Antibody changes at the surface of a Lachnospira toxin

The binder, an antibody Fv, covers a patch of strands and loops where valines and isoleucines lie among acidic residues and lysines. This surface belongs to a PemK-like, MazF-like toxin of a type II toxin-antitoxin system from Lachnospira.

Target sequence: MAANIKQGDIIEVVGIDFVPLVINNNENARDAKVMVCPIIDEDKNNDKHVYVEGEKIKGYACCDQVRRINLLAKQYKAIDHISYEDIAKITRTVNSMMNFF

Starting design: VH: EVQLQESGPSLVKPSQTLSLTCSVTGDSVTRGEWSWIRKFPGNKLEYMGYIDEDGDTYYHPSLKSRISITRDTSKNQYYLQLNSVTTEDTATYYCASSFMDVWGAGTTVTVSS VL: DIVLTQSPATLSVTPGDSVSLSCRASQSVGLRLHWYQQKSHESPRLLIKYISLRLSGIPSRFSGSGSGTDFTLSINSVETEDFGMYFCQQTTQLPYTFGGGTKLEIK

Here is the predicted structure of the unmutated complex.
Amino acid sequence: MAANIKQGDIIEVVGIDFVPLVINNNENARDAKVMVCPIIDEDKNNDKHVYVEGEKIKGYACCDQVRRINLLAKQYKAIDHISYEDIAKITRTVNSMMNFF
Amino acid sequence: EVQLQESGPSLVKPSQTLSLTCSVTGDSVTRGEWSWIRKFPGNKLEYMGYIDEDGDTYYHPSLKSRISITRDTSKNQYYLQLNSVTTEDTATYYCASSFMDVWGAGTTVTVSS
Amino acid sequence: DIVLTQSPATLSVTPGDSVSLSCRASQSVGLRLHWYQQKSHESPRLLIKYISLRLSGIPSRFSGSGSGTDFTLSINSVETEDFGMYFCQQTTQLPYTFGGGTKLEIK
């Protein structure tokens, strides 16, 4: 179960070689899957990459690389959290890519 | 509180097998990744490998023919074996928890005739 | 393997000075660049994870920054307890690698 992991959290997960930003974890406690995108340290001049800041960690959320990860039986920890303003930017960018028109 | 403690011989002869134990308290060796790292004279650090929650291992390519990392869940310990040692294996050996947040105190092993 | 090059090899300073320690990677490591302190006869101590995340209990005079291949550990107003070795580490690619270290010593 992915209890205590919420939208906007930056997490670390054993066995994962990128730094996930949680986009959505509104699923029931029965499903330990979270939607994430990687945070990278450089501006790649990609308009689907959104600059975000947590309390300590800063970087670019790669909204064109959304994926689901399964936290079941994984060691993980929330290590930072981004602002509501940054969550809104992420949400708008991800939603724009779900639109095929 | 997670604590790790290395134990084993301080002196090993060339061509023998170096065997070290890491005793873990405050967490289970069946969760996460458990690592071995060594520091050579001259302050050079080398990541040696890990054993994970499934019992799967990773080994540094330069050591792969000689290294083995295992565990005993009933004792909450994990182990390093390094075969056919040479003087170049003289180092301080550390065990470390997942994410390398917690390290043992280290044990110095000298390989000498 | 990703090579991490630290410079300078030695910094000689007086307590109260501010210093910057450099770590350069042979290729991009993303956010997975970390900093350790090691004092004589002690194990390495993790100070900063993910470029800039200072761990609990680490004094605020330590900070990390950088991106791409160039990273910096800054210590504002060095204290006597800060002298020792400092290593950077990457965990983006196995084998994980460490820099060669910077020795911070009293002038």
């Amino acid at each position: 179960m992915a209890a205590n992991i919420k939208q906007g959290d930056i997490i670390e997960v054993v066995g994962i070689d990128f730094v996930p930003l949680v986009i959505n974890n509104n699923e029931n406690a029965r499903d330990a899957k979270v939607m994430v995108c990687p945070i990278i340290d450089e501006d790649k001049n990609n308009d689907k990459h959104v600059y975000v800041e947590g309390e300590k960690i800063k970087g670019y959320a790669c909204c064109d690389q959304v994926r689901r990860i399964n936290l079941l039986a994984k060691q993980y920890k929330a290590i930072d959290h981004i602002s509501y303003e940054d969550i809104a930017k992420i949400t708008r960018t991800v939603n724009s890519m779900m639109n095929f028109f | 509180e997670v604590q790790l403690q290395e134990s084993g011989p301080s002196l090993v002869k060339p061509s023998q097998t170096l065997s070290l134990t890491c005793s873990v308290t405050g967490d289970s060796v069946t969760r996460g990744e458990w690592s071995w790292i060594r520091k050579f004279p001259g302050n050079k650090l080398e990541y040696m490998g890990y054993i994970d929650e499934d019992g799967d291992t990773y080994y540094h390519p330069s050591l792969k023919s000689r290294i083995s990392i295992t565990r005993d869940t009933s004792k909450n310990q994990y182990y390093l074996q390094l075969n056919s040692v040479t003087t170049e294996d003289t180092a301080t050996y550390y065990c470390a928890s997942s994410f390398m947040d917690v390290w043992g105190a280290g044990t110095t092993v000298t390989v000498s005739s | 393997d990703i090579v991490l090059t630290q410079s300078p090899a030695t910094l000689s300073v007086t307590p109260g000075d501010s210093v910057s320690l450099s770590c350069r990677a042979s290729q991009s490591v993303g956010l997975r660049l970390h900093w350790y302190q090691q004092k004589s006869h002690e194990s390495p101590r993790l100070l900063i994870k993910y470029i800039s995340l200072r761990l609990s209990g680490i004094p605020s005079r330590f900070s990390g920054s950088g991106s791409g291949t160039d990273f910096t550990l800054s210590i504002n107003s060095v204290e006597t307890e800060d002298f020792g070795m400092y290593f950077c580490q990457q965990t983006t690619q196995l084998p994980y690698t460490f820099g060669g270290g910077t020795k911070l010593e009293i002038k």

All structures and outcomes here are computed predictions, with nothing measured in a lab. Binder residues are marked HC (heavy chain) or LC (light chain), and unmarked residues are the target's. Numbering runs sequentially along each chain. Every round starts from, and is compared with, the working design, meaning the best so far.

1. Is it correct to say that LC Arg32His outperforms the starting design in predicted binding? Result: Incorrect; it falls far short. LC Arg32 hydrogen-bonds to the Ile16 backbone and lies against Asp17, Phe18 and Val19. The variant cannot be placed reliably, perhaps because the shorter histidine loses that bond and nothing in this design compensates.

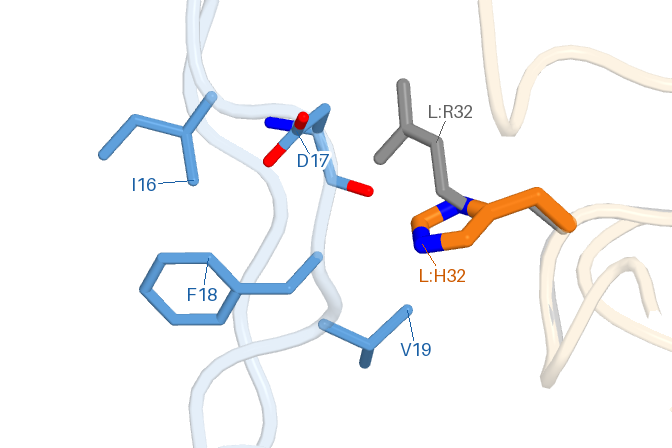
LC Arg32His overlaid on the earlier pose near Ile16, Asp17, Phe18 and Val19, with the old side chain gray, the new one orange and target residues blue. Here and below, any dashes link polar atoms that lie close in one sampled model; the description keeps to bonds found in a majority of the models.

2. Do HC Arg31Ile and LC Leu31Tyr confer improved recognition of the target? Result: No, predicted recognition worsens greatly. HC Arg31 only grazes Gln75, whereas LC Leu31 nestles against Val19, Ile39, Asp41 and Ile57. No dependable complex emerges, and this round alone cannot separate the two changes.

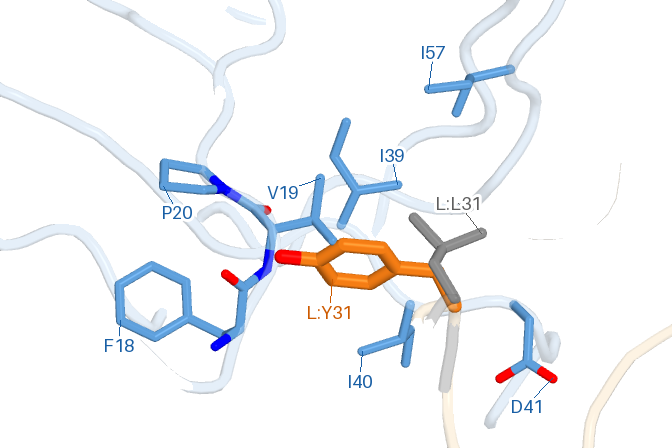
LC Leu31Tyr overlaid on the earlier pose near Val19, Ile39, Asp41 and Ile57.

3. True or false: with LC Leu31Tyr alone, the variant is predicted to bind less tightly than the working design. Result: True, much less tightly. This change is enough to leave the binder's placement uncertain. The larger ring may not fit leucine's mostly hydrophobic site with the surrounding binder residues as they stand.

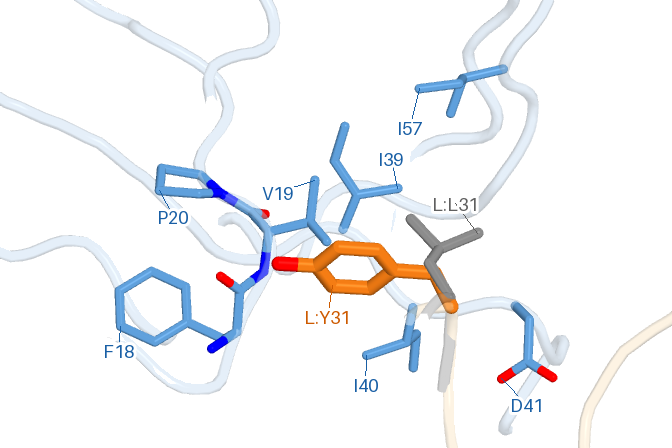
LC Leu31Tyr superimposed on the earlier pose beside Val19, Ile39, Ile40 and Asp41.

4. Is it correct that HC Glu33Trp with LC Leu53Val outperforms the working design? Result: Correct; predicted binding improves, and both changes are kept. HC Glu33 touches Val14, while the tryptophan covers Gly15 too, plausibly suiting this nonpolar spot better than a charge. LC Val53 retains the leucine's contacts with Lys56 and Ile57 but gives up Ile79. Elsewhere, HC Asp27 and the HC Arg31 backbone gain hydrogen bonds to Gln75, HC Asp101 no longer sits near the like-charged Glu12, and LC Arg32 leaves Phe18 and Val19. Neither change can be credited alone.

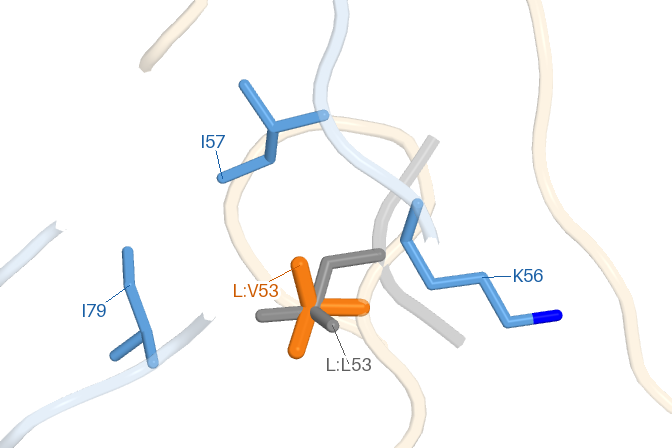
LC Leu53Val with Lys56, Ile57 and Ile79.

5. Does HC Gly32Ile improve recognition of the target? Result: No, modelled recognition is far poorer. HC Gly32 brushes Val14, Ala73 and Gln75, and the variant has no trustworthy pose. A branched side chain may crowd this spot or distort a loop that needs glycine's flexibility.

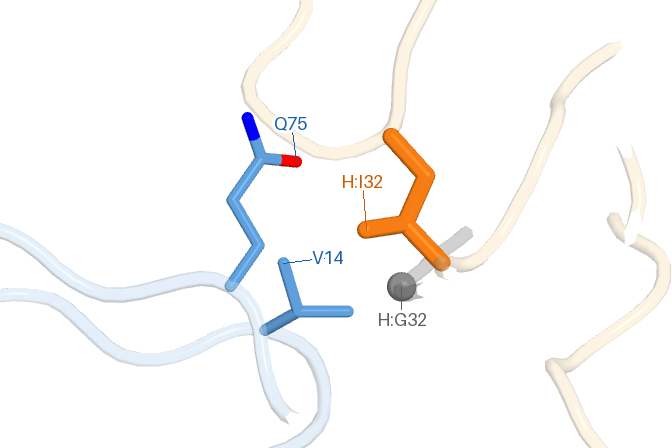
HC Gly32Ile with Val14 and Gln75.

6. True or false: HC Glu53Ser with HC Ser98Asp loosens binding. Result: True, predicted binding is much weaker. HC Glu53 forms a salt bridge with Lys74, while HC Ser98 touches Val14 and hydrogen-bonds to Gln75. The new contacts are uncertain; losing the bridge, putting a charge beside Val14, or both could be responsible.

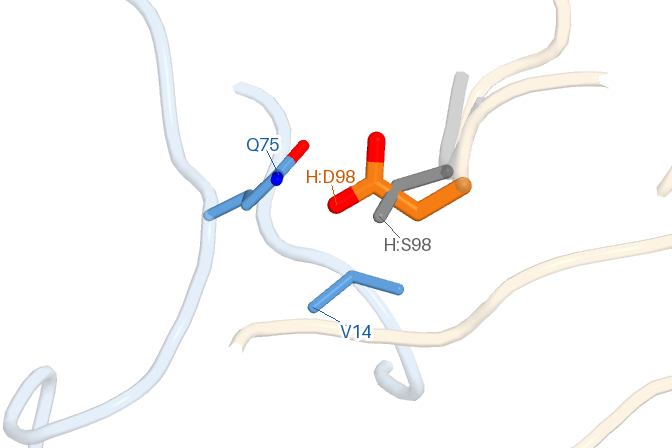
HC Ser98Asp overlaid on the earlier pose near Val14 and Gln75.

7. Is it correct that HC Arg31Ile, LC Leu31Tyr and LC Arg32His together outperform the working design? Result: Correct; predicted binding is stronger, and all three carry forward. LC Tyr31 keeps the leucine's contacts with Val19, Ile39 and Asp41, adds Ile40 and Ile57, and hydrogen-bonds to the backbones of Ile40 and Lys58. LC His32 rests on Phe18, giving up the arginine's Ile16 bond and Asp17 contact. HC Ile31 trades hydrogen bonds to Lys74 and Gln75 for packing against both and Ala73. These same changes fare badly in rounds 1 to 3. The smaller histidine may make room for the neighboring tyrosine, but the round 4 changes are also present now, so the cause is not isolated.

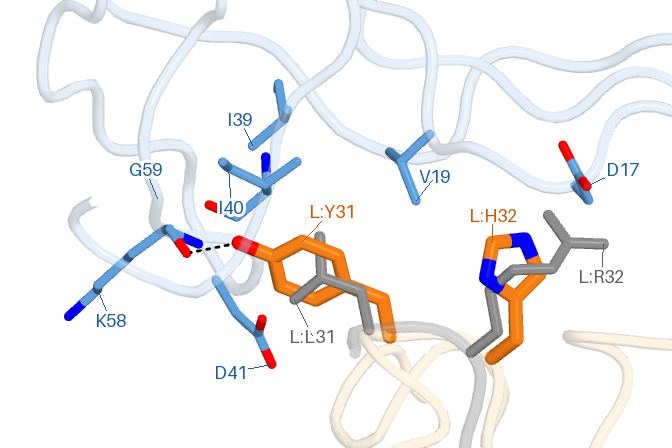
LC Leu31Tyr and LC Arg32His with Asp17, Val19, Ile39, Ile40, Asp41 and Lys58.

8. Do HC Trp33Ser and LC Tyr31Phe confer better recognition? Result: No, computed recognition drops sharply. LC Phe31 preserves the tyrosine's packing but, lacking a hydroxyl, loses the bonds to the Ile40 and Lys58 backbones. HC Ser33 scarcely reaches Val14, where tryptophan covers both it and Gly15. Either loss could explain the drop.

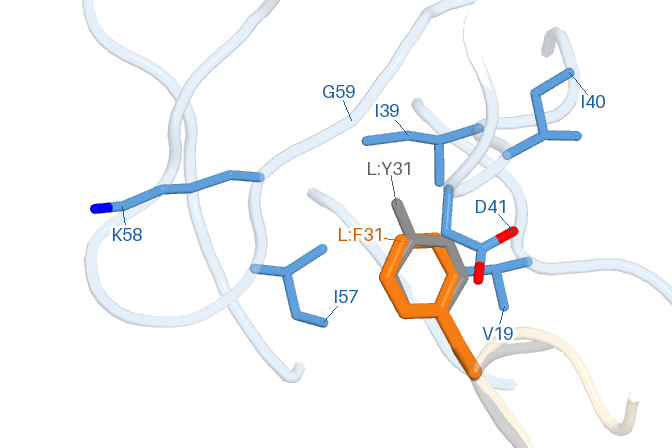
LC Tyr31Phe with Val19, Ile39, Ile40, Ile57 and Lys58.

9. True or false: combining HC Ile31Tyr, LC Tyr31Ser and LC Val53Glu weakens binding. Result: True, the predicted loss is large. No reliable pose is found. Serine is probably too short to replace the ring and bonds of LC Tyr31, LC Glu53 would bring a charge to hydrophobic Ile57, and HC Tyr31 might crowd the loop from Ala73 to Gln75.

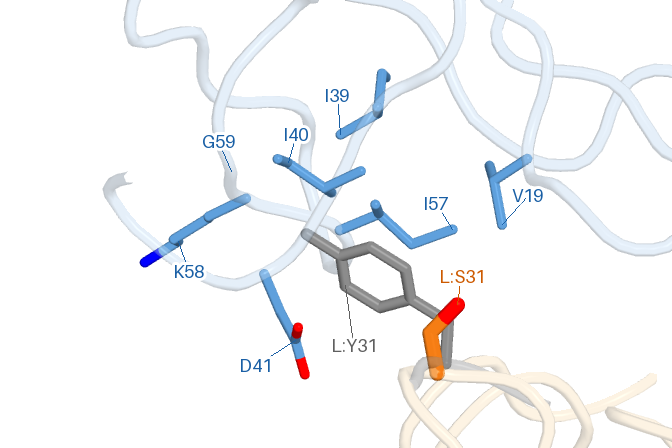
LC Tyr31Ser overlaid on the earlier pose near Val19, Ile40, Ile57 and Lys58.

10. Is it correct that LC Leu55Glu outperforms the working design? Result: Correct; it is predicted to bind better and is kept. LC Leu55 has no consistent target contact, and the glutamate just reaches Lys77. LC Lys49 stops packing against Glu12, though their salt bridge remains. Attraction to the positive Lys77 may help, but such light contact does not fully explain the gain.

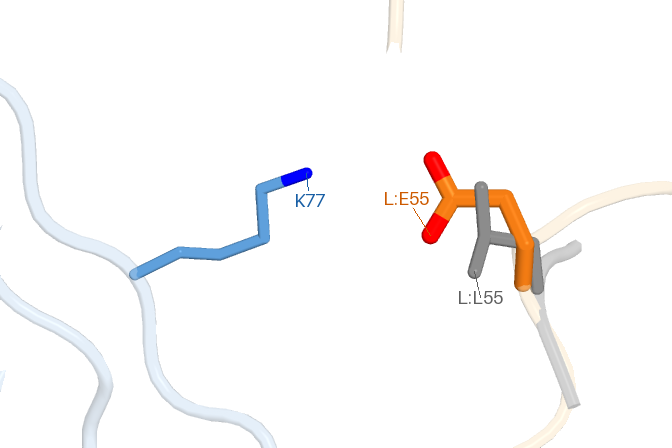
LC Leu55Glu with Lys77.

11. Does LC Tyr31Thr improve recognition? Result: No, predicted recognition is much worse. The variant's placement is unresolved. Threonine has a hydroxyl, but probably cannot span Val19, Ile39 and Ile57 or reach the Ile40 and Lys58 backbones as tyrosine does.

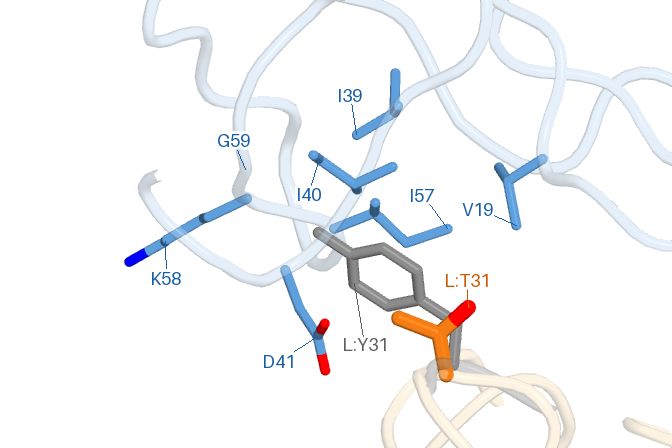
LC Tyr31Thr superimposed on the earlier pose near Val19, Ile39, Ile40 and Lys58.

12. True or false: the variant with HC Glu53Lys, HC Phe99Leu and LC Tyr50Arg binds less tightly. Result: True, it is expected to bind far less tightly. With no credible pose, each change is suspect. HC Lys53 would face Lys74 with a like charge in place of a salt bridge. HC Leu99 lacks the ring that lies across Glu12, Val13, Val14, Gln75 and Tyr76. LC Arg50 replaces a tyrosine that hydrogen-bonds to Glu12 and touches Ile79.

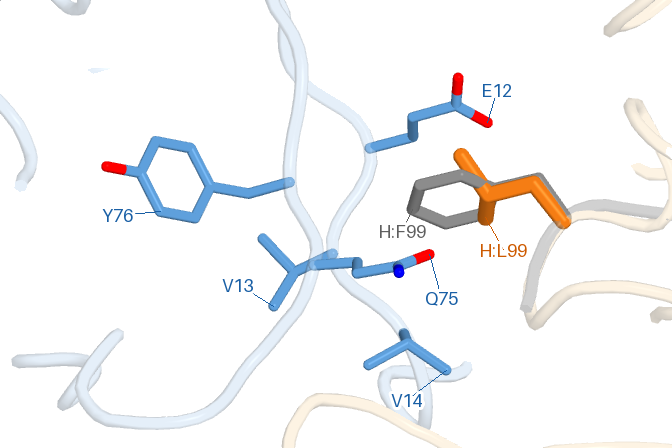
HC Phe99Leu overlaid on the earlier pose near Glu12, Val13, Val14, Gln75 and Tyr76.

13. Is it correct that HC Asp101Gly with LC Ser52Asp outperforms the working design? Result: Incorrect; it underperforms badly in predicted binding. Glycine cannot form the salt bridge from HC Asp101 to Lys77. LC Ser52 hydrogen-bonds to the Lys56 backbone, possibly as a donor, a role aspartate cannot fill. The new complex is too uncertain to show which matters more.

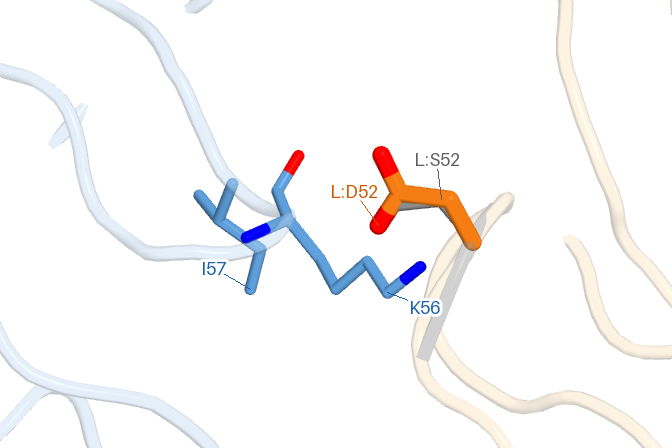
LC Ser52Asp overlaid on the earlier pose near Lys56 and Ile57.

14. Do HC Ile31Leu, HC Phe99Val and LC Val53Phe confer improved recognition? Result: No, modelled recognition declines steeply. All three positions stay hydrophobic, yet no convincing pose emerges, suggesting that shape matters. HC Val99 may underfill the phenylalanine's site, LC Phe53 may crowd Ile57, and HC Leu31 may fit Ala73 and Gln75 differently.

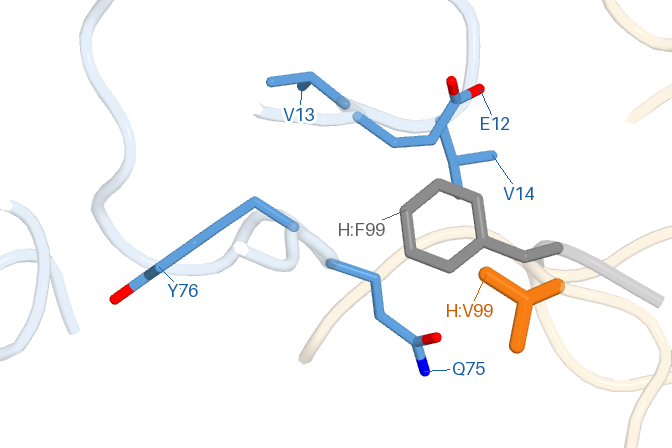
HC Phe99Val with Glu12, Val13, Val14, Gln75 and Tyr76.

15. True or false: HC Phe99Arg makes binding less tight. Result: True, predicted binding is far weaker. Although arginine could in principle pair with Glu12, the variant cannot be placed with confidence. It probably replaces the ring poorly against Val13, Val14 and Tyr76, and may repel nearby Lys77.

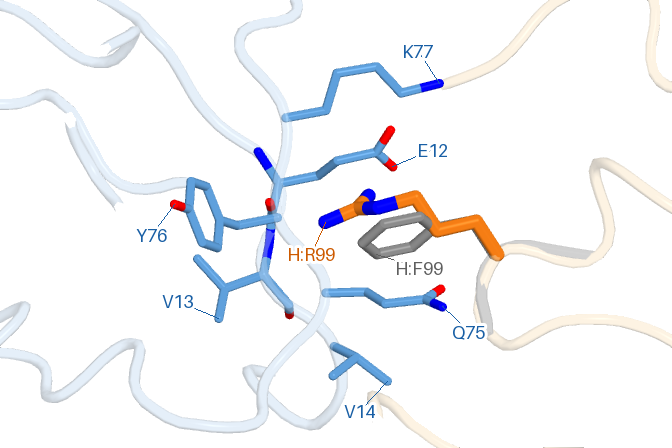
HC Phe99Arg overlaid on the earlier pose near Glu12, Val13, Val14, Tyr76 and Lys77.

The best design overall comes from round 10 and is predicted to bind far better than the start, with a confidently modelled interface. It carries HC Arg31Ile, HC Glu33Trp, LC Leu31Tyr, LC Arg32His, LC Leu53Val and LC Leu55Glu.

Final design: VH: EVQLQESGPSLVKPSQTLSLTCSVTGDSVTIGWWSWIRKFPGNKLEYMGYIDEDGDTYYHPSLKSRISITRDTSKNQYYLQLNSVTTEDTATYYCASSFMDVWGAGTTVTVSS VL: DIVLTQSPATLSVTPGDSVSLSCRASQSVGYHLHWYQQKSHESPRLLIKYISVRESGIPSRFSGSGSGTDFTLSINSVETEDFGMYFCQQTTQLPYTFGGGTKLEIK

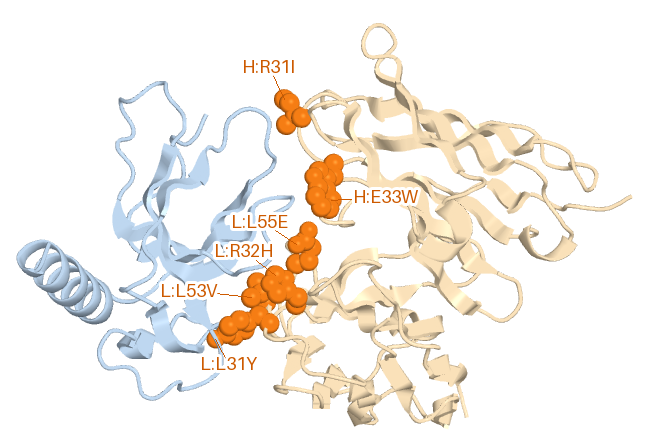
The whole final complex, with the target pale blue, the binder pale orange and side chains that differ from the start as orange spheres.

What does this target want from a binder? The predictions favor aromatic rings on its hydrophobic patches: HC Phe99 across Val13, Val14 and Tyr76, HC Trp33 over Val14 and Gly15, and LC Tyr31 against Val19, Ile39 and Ile57, with its hydroxyl bonded to the target backbone. That tyrosine is favored only in company, here with LC His32, HC Ile31 and the round 4 changes.

Around the rings, the favored design sets acidic residues by lysines, HC Glu53 at Lys74 and HC Asp101 and LC Glu55 near Lys77, while LC Lys49 and LC Tyr50 engage Glu12 and LC Ser52 bonds to the Lys56 backbone. Single changes argue against bulk at HC Gly32, a short side chain in place of LC Tyr31, and a positive charge in place of HC Phe99. Combined changes suggest, less firmly, avoiding smaller replacements for the HC rings and any loss of the salt bridges.